The binder covered a patch of its target made of an exposed loop rich in proline and other nonpolar residues, the start of the helix that follows it, and a neighbouring stretch of strand and short loops. The target was a Mycobacteriales protein of the polyketide cyclase / dehydrase and lipid transport family, and the binder was a helical minibinder of 93 residues. Binding was never measured; every structure and effect described here came from a predictive model.

Target sequence: MAVTGNKEVDIEAEPAAVLEVLADVEGLPSWSPVHKKIEVLDRYDDGRPHHVKMAVSILGINDEQVVEYTWSDTKVSWDLVEGSQQKSQHGEYTLTPTAKGTHVAFSLTVDPKIPVPGFLVKKGTKTVLEAATEGLRQQVVG

Starting binder sequence: SQKERNERAIEDLLRRLKNLVKKAERIVEELKEKPDVEKAEKALEEIKEENEEIEEGINELGDAMDDEEVQDKFIELVKKLSNLYREIQKLAQ

Predicted starting complex, target first:
Amino acid sequence: MAVTGNKEVDIEAEPAAVLEVLADVEGLPSWSPVHKKIEVLDRYDDGRPHHVKMAVSILGINDEQVVEYTWSDTKVSWDLVEGSQQKSQHGEYTLTPTAKGTHVAFSLTVDPKIPVPGFLVKKGTKTVLEAATEGLRQQVVG
Amino acid sequence: SQKERNERAIEDLLRRLKNLVKKAERIVEELKEKPDVEKAEKALEEIKEENEEIEEGINELGDAMDDEEVQDKFIELVKKLSNLYREIQKLAQ
């Protein structure tokens, strides 16, 4: 059964500045407690990451996965190519300009290979959503 | 009392999950000794089915699961099972 989490944050920086932090995927281990190790497997012609291998840990549950990134000026998204704990994953950031900077909407949908109890889903989702929004905001403006 | 019934249910679910982890450990050892894709696939289905029943039991406990010590015990076992399930999947390929 697929699990979806959504969270929004306002960041006092231009969308391009937010997007540059998101594009620096090799920096994720320095500010996201979820991401332990990053390896960019290849890049688009403009230098944006295309396929990224990552070691992640949520509540001590480890996974090694490869995702394929898609980029635009206002959106970054990724889809699972392979992973040991998940059948599928789709994540995205949508960036909307505001008077004071950027409104960031984060969405993540995962379909785990083995069912996880609801309390653990809630706890893990909270961790991921905080890292993806407030963690990003701190990294951009902090 | 309801508290005593919840405690017994938690202990039963922990016991079932521990037994499932031990089963998964044994299966990994057996598959490493003698690779067998059909055995691995059967094991994945059996583990998934028992885990689904355990998950449902945990969810039915509702607020009784708000105890951090209880949550930590389940998290440790779920972590072990998830990693073992991953190992069996690799051995099924």

In the starting design, the binder's second helix followed the target from I114 to F119, while its third helix reached target F119, L120 and K123 near one end and G60, I61, S84, Q85 and I114 further along. Each design was made from the best design so far and compared with it, and all substitutions were in the binder.

E55V, in the second helix, was expected to help greatly. The glutamate had rested against target P115, V116 and P117, and the valine met the same residues. The likely gain was chemical: these side chains offer nothing to compensate a partly buried charge, whereas valine can shield them from water at little cost. The substitution was carried forward.

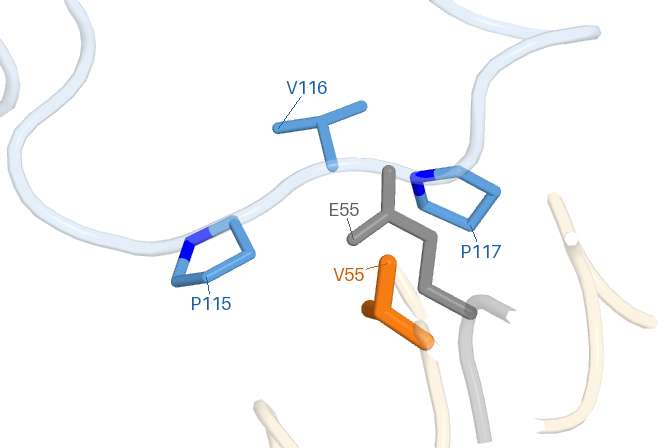
E55V beside target P115, V116 and P117, with the old side chain in gray, the new one in orange and target residues in blue. Here and below, any dashes link polar atoms that lie close in one sampled model; a bond that most other predictions lack is treated as absent in the text.

In the third helix, K79A was expected to help, and it joined V55 in the best design so far. Lysine and alanine both lay against target G60, while binder R86 exchanged a contact with target N62 for one with D63. A methyl group may fit against the glycine more comfortably than a long, charged chain does.

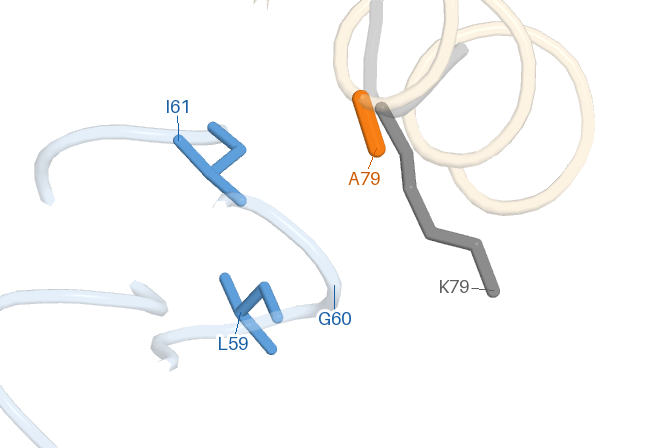
K79A with target L59, G60 and I61.

E52L was predicted to make little difference and was not kept. Leucine touched target P115 from the second helix just as glutamate had, so a nonpolar side chain beside this proline was not automatically an advantage.

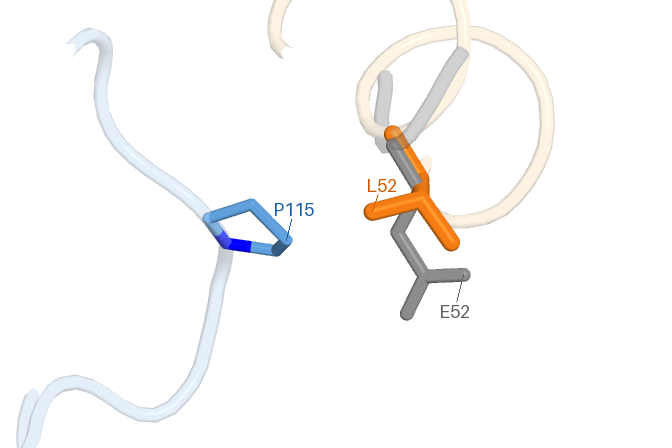
E52L next to target P115.

The design with I58R, further along the second helix, was expected to suffer badly, and isoleucine stayed. Arginine still reached target P117 and F119, but binder M65 lost its contact with F119. Placing a large, charged group among these rings probably disturbed the hydrophobic cluster around the phenylalanine.

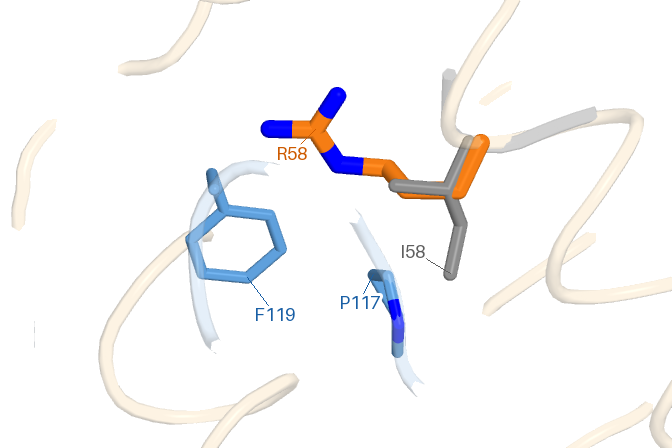
I58R with target P117 and F119.

Q89V, near the end of the third helix, was expected neither to help nor to hurt. Glutamine had only grazed target S84 and K113, and valine made no lasting contact, so there seemed to be little to lose. Glutamine was retained.

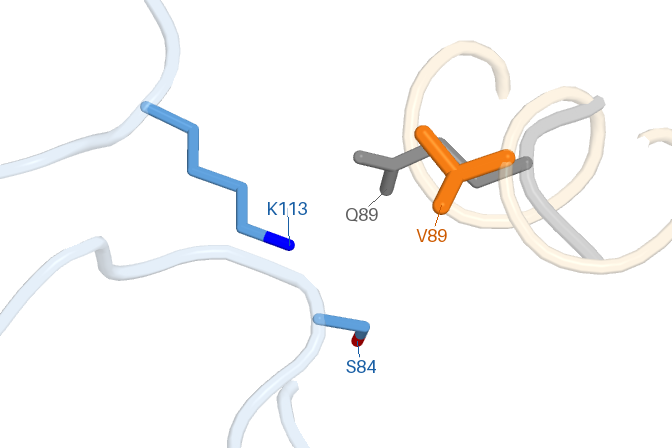
Q89V with target S84 and K113.

With E52V, the prediction hardly moved, and the best design so far stood. The branched valine met target P115 as glutamate had, without finding another partner.

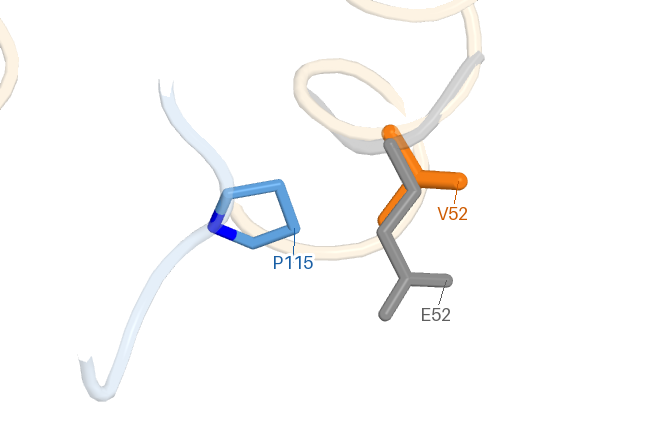
E52V beside target P115.

No real change was expected from E52I either, and it was dropped. Isoleucine offered more nonpolar surface than valine, yet its contact remained confined to target P115.

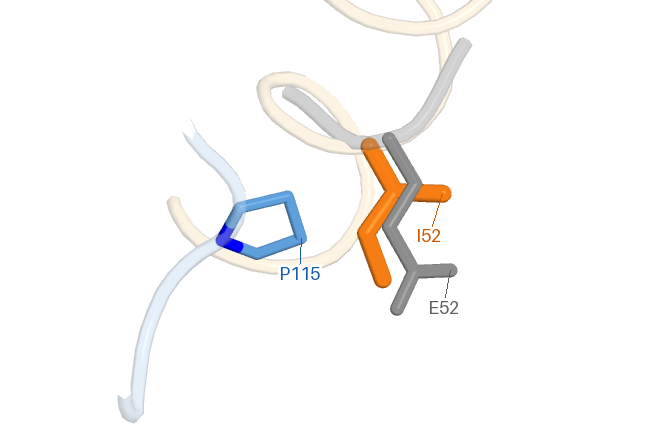
E52I and target P115.

E68P, early in the third helix, came out neutral in the model and was not adopted. It removed a salt bridge to target K123, and the proline did not engage the target. Exposed salt bridges often contribute little, and proline is usually tolerated in the first turn of a helix, which may explain the absence of a penalty.

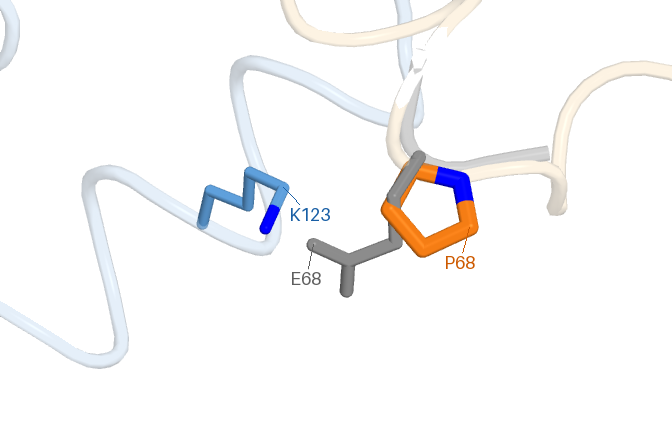
E68P with target K123.

Shortening the side chain with E52D was expected to have little effect. Aspartate preserved both the negative charge and the contact with target P115, suggesting that reach mattered little here. It was set aside.

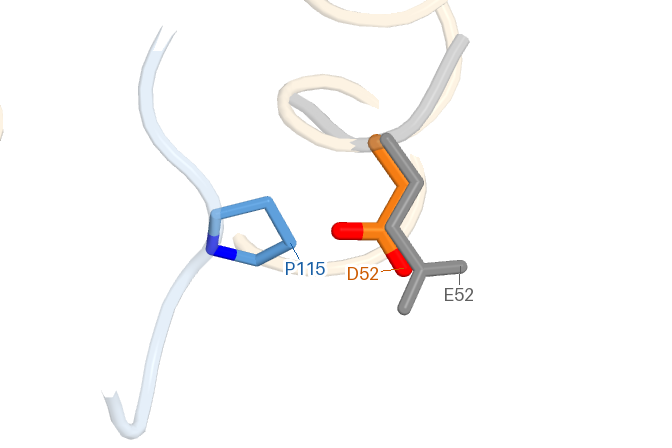
E52D alongside target P115.

N51Q, in the second helix, left the prediction about level and was not kept. Both amides touched target I114 and formed a hydrogen bond to the backbone of P115. Glutamine also leaned against that proline, but binder K48 came close to the like-charged target K87, possibly offsetting any benefit.

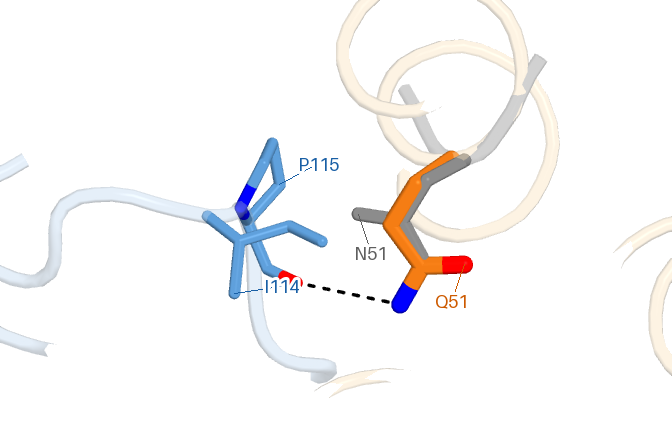
N51Q with target I114 and P115.

A turn earlier in that helix, K48R was expected to change little, so lysine remained. It had skimmed target K113 and I114, whereas arginine skimmed K113 and P115. Either way, a positive side chain sat loosely at the rim of the interface.

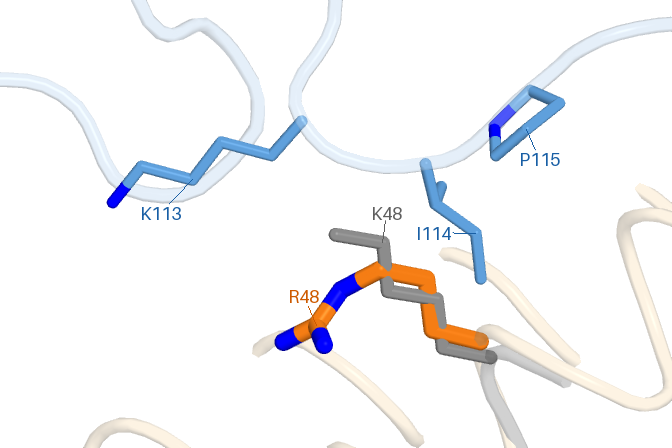
K48R near target K113, I114 and P115.

The pair V55M/I58T was expected to hurt severely and was discarded. Methionine maintained the contacts with target P115, V116 and P117, and binder V78 gained one with V116, but threonine lost target F119 and scarcely reached P117. A smaller, more polar residue at 58 may have left the rings poorly covered, though the bulkier methionine could also have contributed. Neither substitution was tested alone.

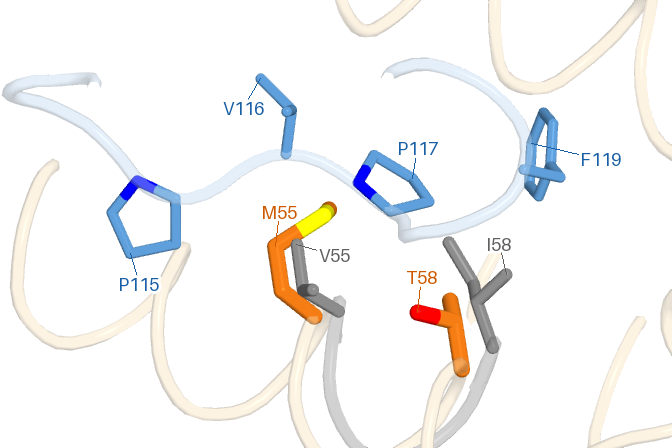
V55M/I58T with target P115, V116, P117 and F119.

For I58V, the model indicated no appreciable change, and isoleucine was retained. Valine held on to target P117 and F119 despite being a carbon smaller. Set beside the arginine and threonine designs, this suggested that nonpolar contact with both rings mattered more than exact size.

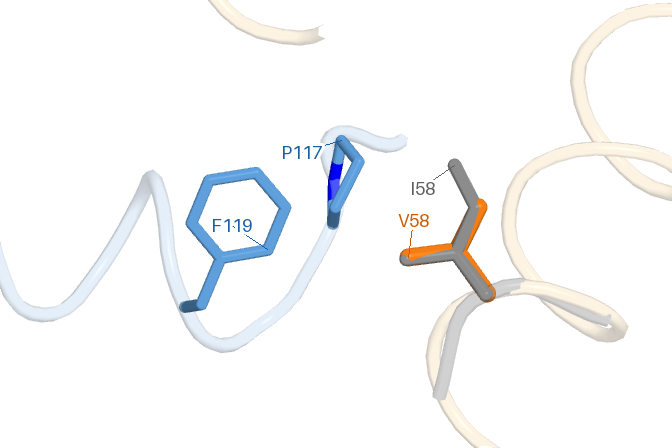
I58V beside target P117 and F119.

E52K/R86A was expected to help a great deal, and both substitutions were carried forward. Lysine at 52 still touched target P115. In the third helix, arginine at 86 had contacted target D63, S84 and Q85, with a hydrogen bond to S84, whereas alanine simply rested on S84. Elsewhere, binder Q89 gained a hydrogen bond to target K113, and binder K48 settled against target I114 as binder N51 lost that contact.

Removing a bulky arginine may have let the helices seat better, even at the price of a hydrogen bond. However, none of the earlier substitutions at 52 had introduced a positive charge, so their neutrality did not rule out a role for the lysine. The gain could be assigned only to the pair.

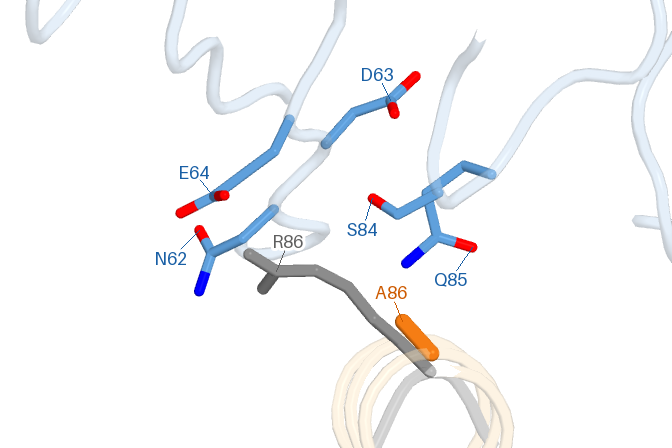
R86A with target N62, D63, E64, S84 and Q85.

A64G, in the loop between the second and third helices, was predicted to be neutral and was left out. Neither residue had a persistent contact with the target. A hydrogen bond appeared between binder N83 and target Q85, without evident benefit.

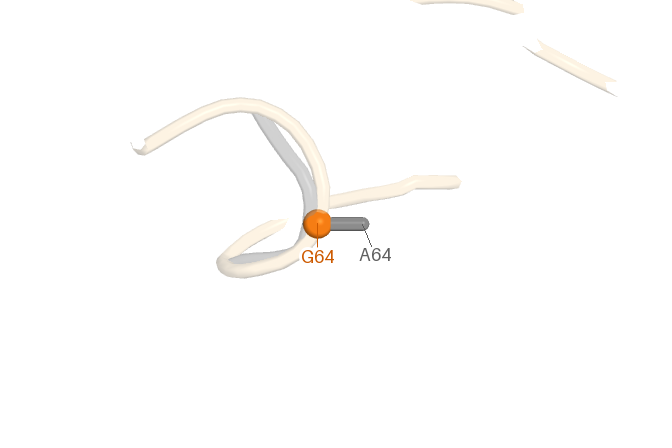
A64G, with no target residue near enough to be drawn.

Neither help nor harm was expected from N51S, and asparagine stayed. Serine gave up the hydrogen bond to the backbone of target P115 and only brushed that residue, while binder Y85 gained a contact with target K113. The bond was apparently dispensable, or its loss was compensated.

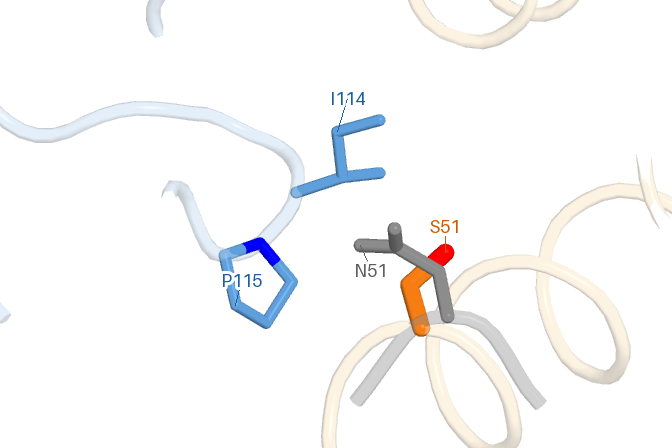
N51S near target I114 and P115.

N51Q, now in the design carrying K52 and A86, was again expected to make little difference and was not adopted. Glutamine kept the backbone hydrogen bond to target P115 and added contacts with I114 and P115. Binder L81 also reached target I114 while binder K48 lost it, so the contacts may have been rearranged more than improved.

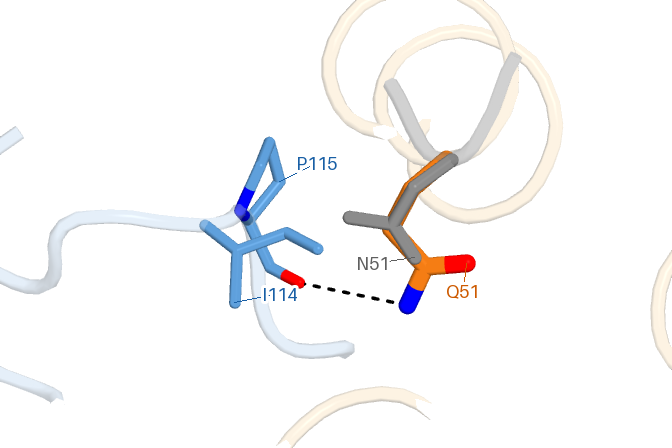
N51Q beside target I114 and P115.

The best design overall carried E52K/E55V/K79A/R86A. Together these substitutions were expected to help greatly relative to the start, and the interface was predicted with confidence.

Final binder sequence: SQKERNERAIEDLLRRLKNLVKKAERIVEELKEKPDVEKAEKALEEIKEENKEIVEGINELGDAMDDEEVQDKFIELVAKLSNLYAEIQKLAQ

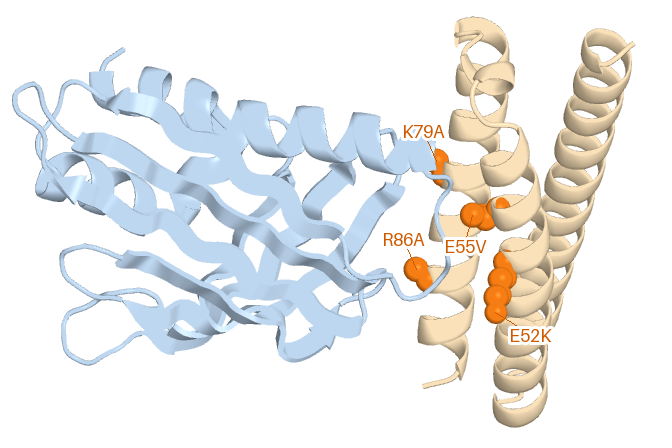
The whole final complex, with the target in pale blue, the binder in pale orange and the side chains that differ from the start as orange spheres.

The predictions favored, above all, a nonpolar surface over the target's P115 to L120 segment. Valine at binder position 55 covered target P115, V116 and P117, and isoleucine or valine at 58 spanned target P117 and F119. Binder M65, F74, I75 and V78 completed the cluster around target P117, F119 and L120, while binder N59 and Q71 formed hydrogen bonds to the target's G118 backbone and K123, respectively. These supporting positions were never varied, so their importance was inferred from contacts alone.

Where the third helix passed target G60 and S84, the predictions favored small side chains: alanine at 79, and alanine at 86 when accompanied by lysine at 52. Binder positions 48, 51, 64, 68 and 89 tolerated the substitutions tried, and nonpolar or acidic replacements at 52 brought no gain. The choices to avoid, according to the model, were glutamate at 55, arginine at 58, and methionine at 55 combined with threonine at 58, each of which put a charged or polar group next to the target's nonpolar loop.